Biochemist: The target is a DUF7831 domain-containing protein, with this sequence: MPIIHQFDITRDDLHKNRGVLYVFGDNLTNNGLGGQAKEMRGEPNAVGIPTKKRPSMEEGSFFSDADFDAVVPLMSARFDRLIRHLEKGGIVVIPAAGLGTQRAELAKRAPKINAFLTDQLIRLFDRFPARIS

The starting minibinder is: MIELLLFILEKYADNINAIYILVHMIKHEPSLSPEEKDYLKDKIIKVVEKNFSEEERKKVIKRL

Structure prediction before any mutation:
């Protein structure tokens, strides 16, 4: 049961479960407490997947597919951390709403980046079973 | 449970990574009955037929 899709992730969950990695949609500045980051940023067991440039909702804060070459290695490194943790028998928690689906508007604004993110998720899902929490 | 999954499906119907999360959930979640899984699979198929290419639909269906 190594991947958990969780609906209501709280900072207390991260505190109580220090051996568990919690995934959230992040930005390149690694700042801000909007969206999923509200409950997760700053915790040692939180893993940010870059889905935006900056925390604001201003037009320049979103990815476009012009950012593809810069974003791919960053996403890959974060998913490599998740895969290594799962391979050791660790637990990874992914928000049930997905990544880049809310404030980042990733599918609309950067469809190639969204497709790459989806392929990374599929690689995990094809290898590791799920539970809903 | 099924009501929450249907809500997620409706809300994020045009985002393919949310669809794959749902597929992963229904495939592995032991608390869902076979009937509940079949109902959810049918709903996912209808959403992907409406919102995504035939190629994407085939990839989703392969994993259901």
């Amino acid at each position: 049961m190594p991947i958990i899709h969780q609906f209501d992730i709280t900072r207390d969950d991260l505190h109580k479960n220090r051996g568990v990695l919690y995934v959230f949609g992040d930005n390149l500045t690694n700042n801000g407490l909007g969206g999923q980051a509200k409950e997760m940023r700053g915790e040692p067991n939180a893993v940010g997947i870059p889905t935006k440039k900056r925390p604001s909702m201003e037009e320049g804060s979103f990815f476009s597919d012009a950012d593809f070459d810069a974003v791919v290695p960053l996403m890959s490194a974060r998913f490599d951390r998740l895969i290594r943790h799962l391979e050791k028998g660790g637990i990874v928690v992914i928000p049930a709403a997905g990544l880049g689906t809310q404030r980042a508007e990733l599918a609309k604004r950067a469809p190639k980046i969204n497709a790459f993110l989806t392929d990374q998720l599929i690689r995990l899902f094809d290898r590791f079973p799920a539970r809903i929490s | 449970m099924i009501e929450l999954l249907l809500f997620i499906l409706e809300k994020y119907a045009d985002n393919i990574n949310a669809i794959y999360i749902l597929v992963h959930m229904i495939k592995h979640e032991p608390s869902l009955s076979p009937e509940e899984k079949d109902y959810l699979k049918d709903k996912i198929i209808k959403v992907v037929e409406k919102n995504f290419s035939e190629e994407e639909r085939k990839k989703v269906i392969k994993r259901l």

Structural biologist: All structures and binding effects here come from computation rather than measurement.

Biochemist: Step 1 combines M1->A and Y12->V in the binder. What do the original residues touch?

Structural biologist: M1 rests on target I132. Y12, in helix 1, lies against target A97, T101 and Q102, hydrogen bonding to Q102. Predicted affinity falls, so the starting design remains the template, the best so far. Alanine makes no stable contact and valine reaches only A97. Both seem too short, though their effects cannot be separated.

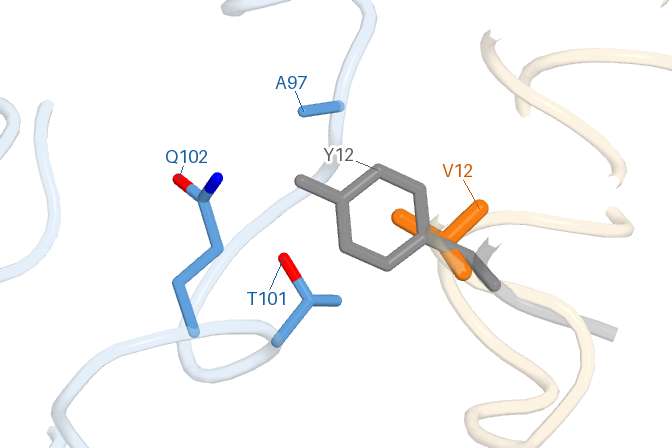
Y12->V beside target A97, T101 and Q102, with the old side chain gray, the new one orange and target residues blue. These views use one predicted model apiece and draw its polar contacts as dashes; the text counts only contacts that most of the models share.

Biochemist: What about N15->L with H24->I in step 2?

Structural biologist: Loop residue N15 touches target T101 and A107. H24, in helix 2, contacts target I3, F125 and A130 and hydrogen bonds to H5 and the F128 backbone. The pair is computed to be strongly unfavorable, and no reliable binding arrangement emerges. Isoleucine cannot make those hydrogen bonds, a plausible cause, but N15->L may contribute.

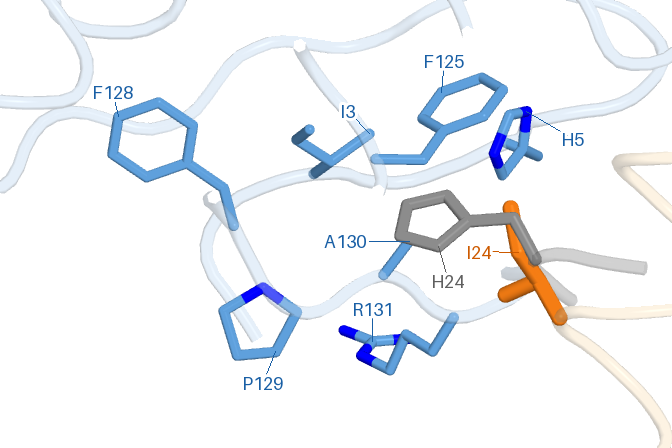
H24->I with target I3, H5, F125 and F128 through R131.

Biochemist: Step 3 puts a ring into helix 1 with L4->F.

Structural biologist: L4 leans on target F7. The substitution is expected to reduce affinity. Phenylalanine still meets F7, but binder M25 loses target A96, so the larger side chain may disturb packing nearby.

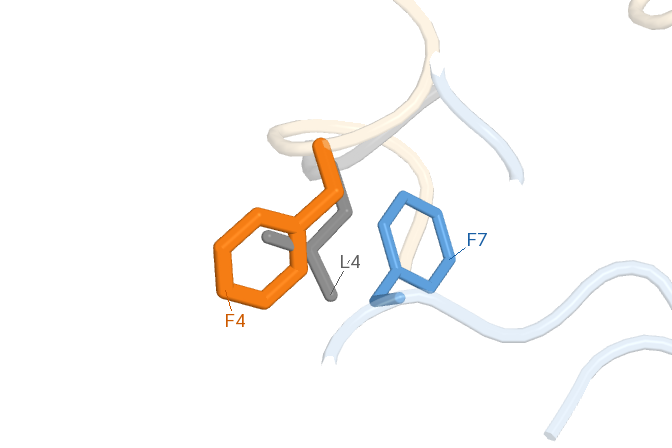
L4->F next to target F7.

Biochemist: How does E29->L fare in step 4?

Structural biologist: E29, in the loop after helix 2, touches target I132 and hydrogen bonds to its backbone. With leucine, predicted affinity falls. The I132 contact survives, but the hydrogen bond goes, and binder I21 loses target G98. Nonpolar contact apparently does not make up for the polar one.

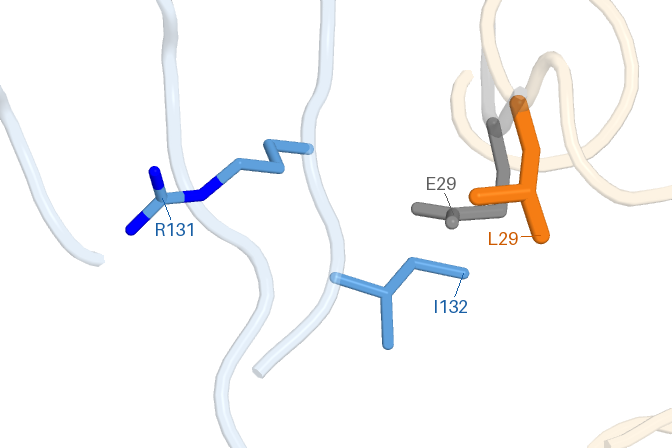
E29->L near target R131 and I132.

Biochemist: Step 5 is M25->F, in helix 2.

Structural biologist: M25 fits among target H5, A96 and I132. Predicted affinity falls sharply. Phenylalanine keeps I132 but trades H5 and A96 for R131, and binder E29 loses its hold on I132. A rigid ring probably cannot follow the space that flexible methionine fills.

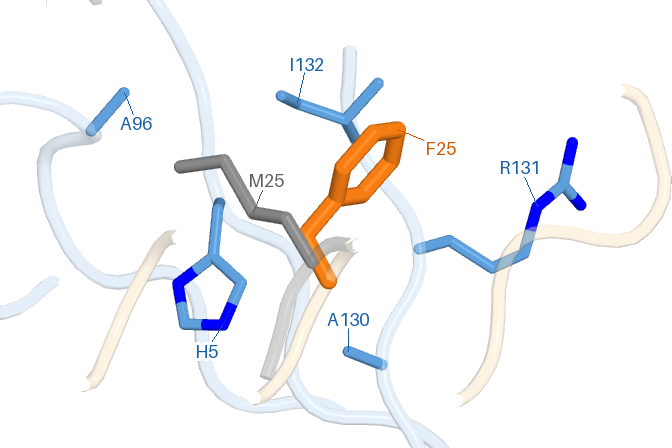
M25->F with target H5, A96, A130, R131 and I132.

Biochemist: And K59->L in step 6?

Structural biologist: K59, in helix 4, only grazes target D119. Predicted affinity is essentially unchanged, and the template stays. Leucine finds no lasting partner, and binder Y20 loses target F125. The lysine seems to contribute little in this design.

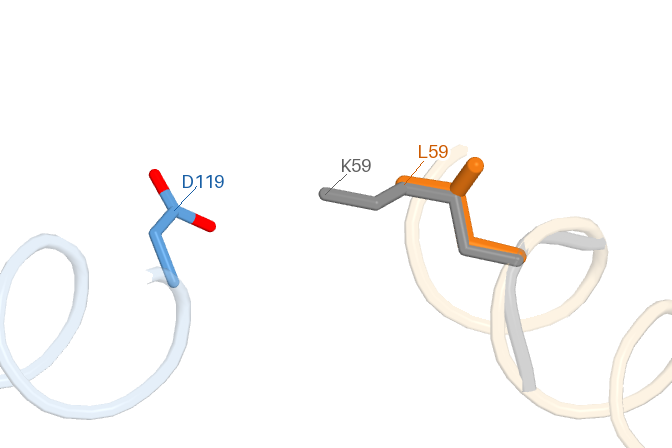
K59->L near target D119.

Biochemist: Step 7 swaps acid for amide with E29->Q.

Structural biologist: The glutamate, again, touches target I132 and bonds to its backbone. This is computed to be unfavorable. Glutamine keeps the contact but misses the hydrogen bond despite its similar shape, perhaps because a charged carboxylate is the stronger acceptor.

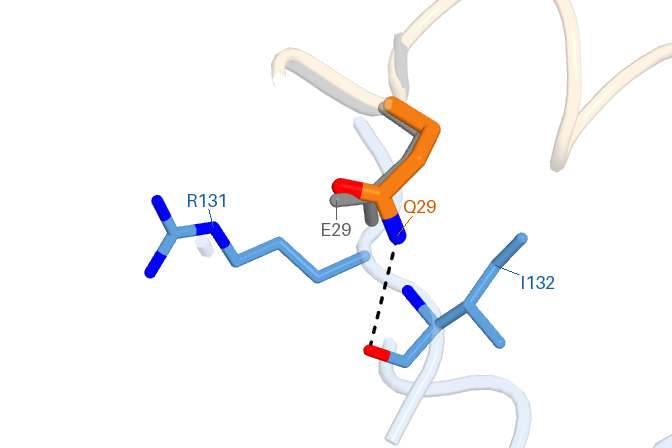
E29->Q near target R131 and I132.

Biochemist: Step 8 swaps amide for acid with N17->D.

Structural biologist: N17, in helix 2, hydrogen bonds to target N114 and the L99 backbone, and lies against T118 and L121. Aspartate is expected to reduce affinity greatly, and the binder has no dependable placement. Burying a negative charge in this partly hydrophobic site is probably costly.

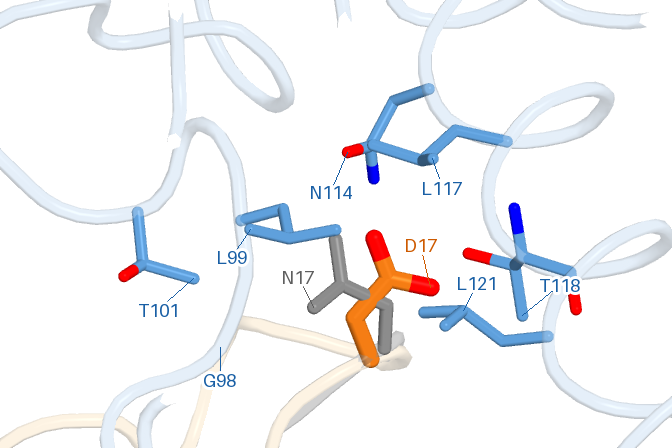
N17->D laid onto the template's pose, with target G98, L99, T101, N114, L117, T118 and L121.

Biochemist: What happens with Y12->F and H28->A in step 9?

Structural biologist: Y12 spans target A97, T101 and Q102, with its hydrogen bond to Q102, while H28, in helix 2, covers target P129 and A130. Together they are computed to be highly unfavorable. Phenylalanine keeps all three neighbors but lacks the bonding hydroxyl, and alanine loses P129. Binder E29 also loses its bond to target I132. Either substitution could be responsible.

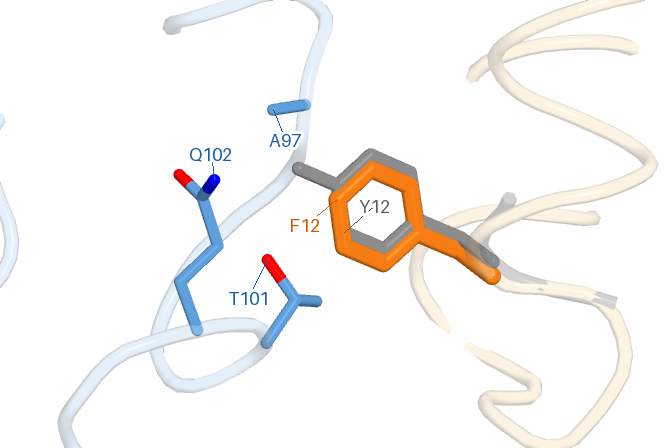
Y12->F against target A97, T101 and Q102.

Biochemist: Step 10 pairs I16->Y with A18->G, both in helix 2.

Structural biologist: I16 sits on target T118, and A18 just brushes target A97 and T101. Predicted affinity falls. Tyrosine gains no partner beyond T118, and glycine only skims T101. Binder Y12 loses target Q102, and binder N15 loses T101. Glycine may loosen the helix, or the ring may shift its neighbors.

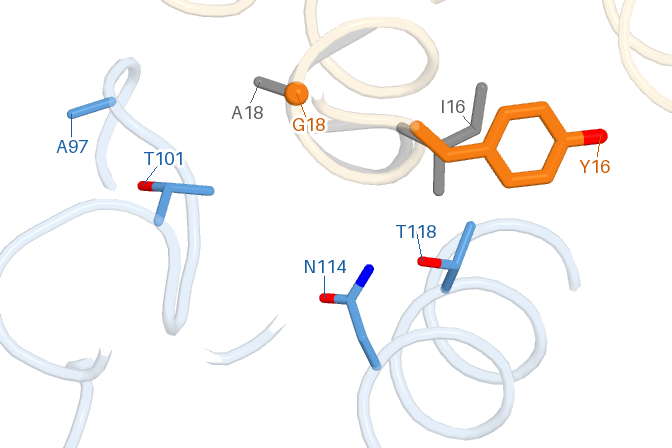
I16->Y and A18->G with target A97, T101, N114 and T118.

Biochemist: Step 11 makes H28->L on its own.

Structural biologist: The histidine lies over target P129 and A130. A large fall in affinity is predicted. Leucine retains only A130, and binder H24 loses its bond to the target F128 backbone, among other losses. The flat ring may both cover the proline and help position H24.

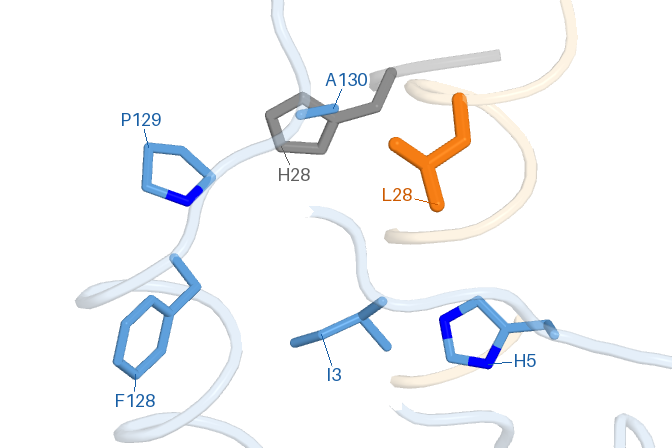
H28->L with target I3, H5, F128, P129 and A130.

Biochemist: What does E29->W do in step 12?

Structural biologist: It replaces the glutamate that contacts target I132 and bonds to its backbone. Predicted affinity falls steeply. Tryptophan touches I132 without that bond, while binder M1 loses I132 and binder N17 loses its bond to target N114. The bulk likely shifts the binder, adding to the cost seen with leucine and glutamine.

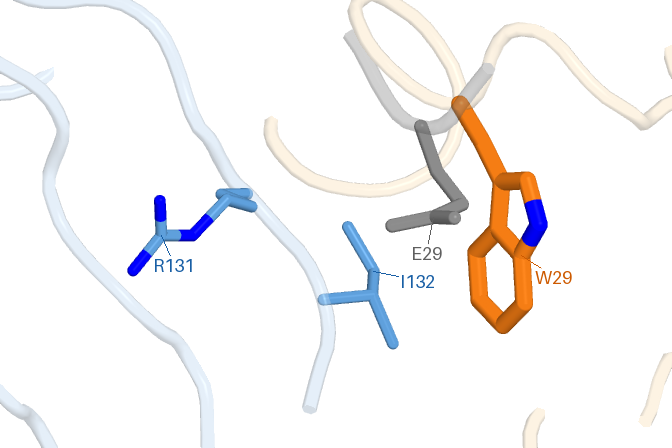
E29->W near target R131 and I132.

Biochemist: Step 13 is Y20->I, in helix 2.

Structural biologist: Y20 rests against target T118, I122 and F125. The substitution is computed to be favorable and enters the template. Isoleucine keeps all three contacts. Binder I21 gains target L121, and binder K59 and R63 reach target I122, although N15 and N17 give up some packing. The smaller side chain may let the binder settle closer to this target helix.

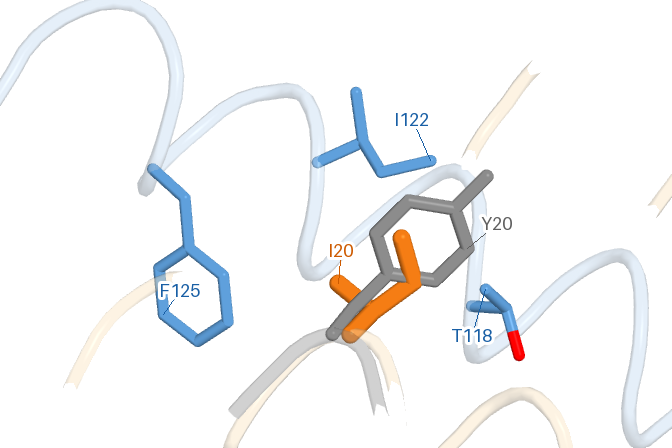
Y20->I against target T118, I122 and F125.

Biochemist: Step 14 brings I8->L and K11->E into helix 1.

Structural biologist: I8 touches target F7, and K11 has no consistent target partner. Predicted affinity rises, and both are carried forward. Leucine reaches target A96 and A97 as well as F7, while glutamate makes no stable contact, and binder K59 loses target I122. Leucine's wider reach is a plausible reason, but the charge reversal could also matter.

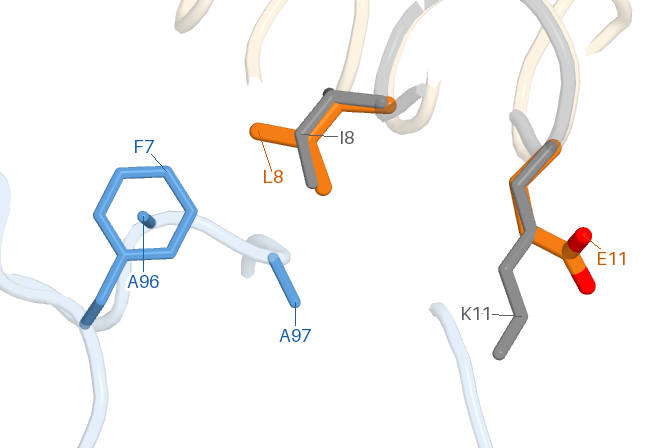
I8->L and K11->E with target F7, A96 and A97.

Biochemist: How about H28->S in step 15?

Structural biologist: H28 still covers target P129 and A130. Serine is expected to reduce affinity, so histidine stays. Serine hydrogen bonds to the A130 backbone, and binder P30 meets target R131, but P129 is lost, as with alanine and leucine. Covering that proline seems worth more than the new bond.

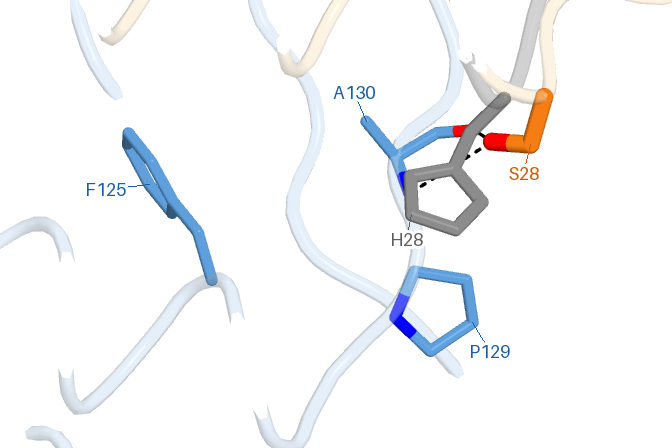
H28->S with target F125, P129 and A130.

Biochemist: Step 16 is N17->I.

Structural biologist: In the current template, N17 hydrogen bonds to target N114 and the L99 backbone, touches L117, and bonds to T118 through its own backbone. Isoleucine is expected to enhance affinity and joins the template. It gives up those bonds but nestles against target T101, L117, T118 and L121, and binder I20 gains L121. Considering aspartate too, the site appears to prefer nonpolar packing, tolerate a neutral amide and reject a negative charge.

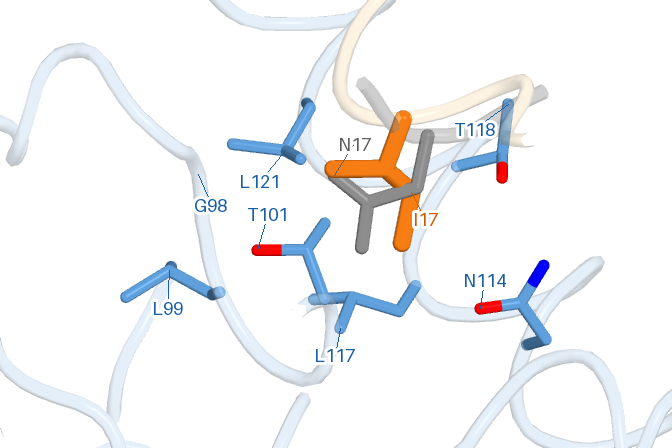
N17->I with target G98, L99, T101, N114, L117, T118 and L121.

Biochemist: Which design is best overall?

Structural biologist: The one carrying I8->L, K11->E, N17->I and Y20->I. Its predicted affinity is far above the start's, and its interface is modelled with confidence. Its sequence is: MIELLLFLLEEYADNIIAIIILVHMIKHEPSLSPEEKDYLKDKIIKVVEKNFSEEERKKVIKRL

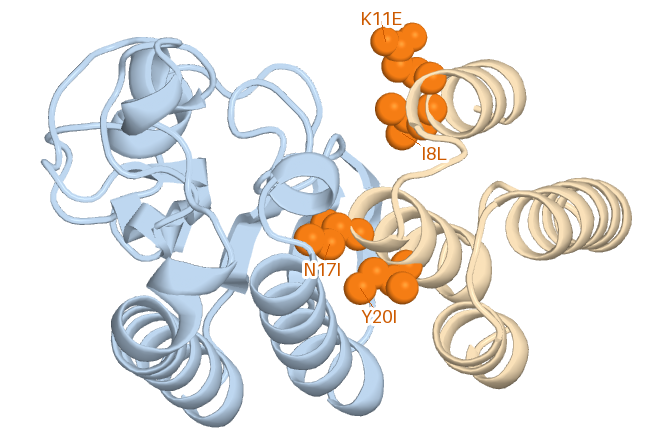
The final complex, with the target pale blue, the binder pale orange and the side chains that differ from the start as orange spheres.

Biochemist: So what does this target want from a binder?

Structural biologist: The predictions favor compact hydrophobic side chains at binder positions 17 and 20, against the target helix bearing L117, T118, L121 and I122. Binder K59 and R63 flank that patch with modelled salt bridges to target D119 and D126, though K59 mattered little when replaced earlier. Leucines at binder positions 4 and 8 suit target F7, with position 8 tested only in a pair.

Elsewhere they favor keeping the binder's flexible M25 among target H5, A96 and I132, its H28 ring over target P129, and its E29 beside target I132, although that glutamate's hydrogen bond is absent from the final model. Binder Y12 and H24 supply both packing and hydrogen bonds and look worth keeping, but neither was changed alone. The predictions argue against a negative charge at binder position 17, bulky aromatics at 4, 25 and 29, and replacements at 28 that leave the target's proline uncovered.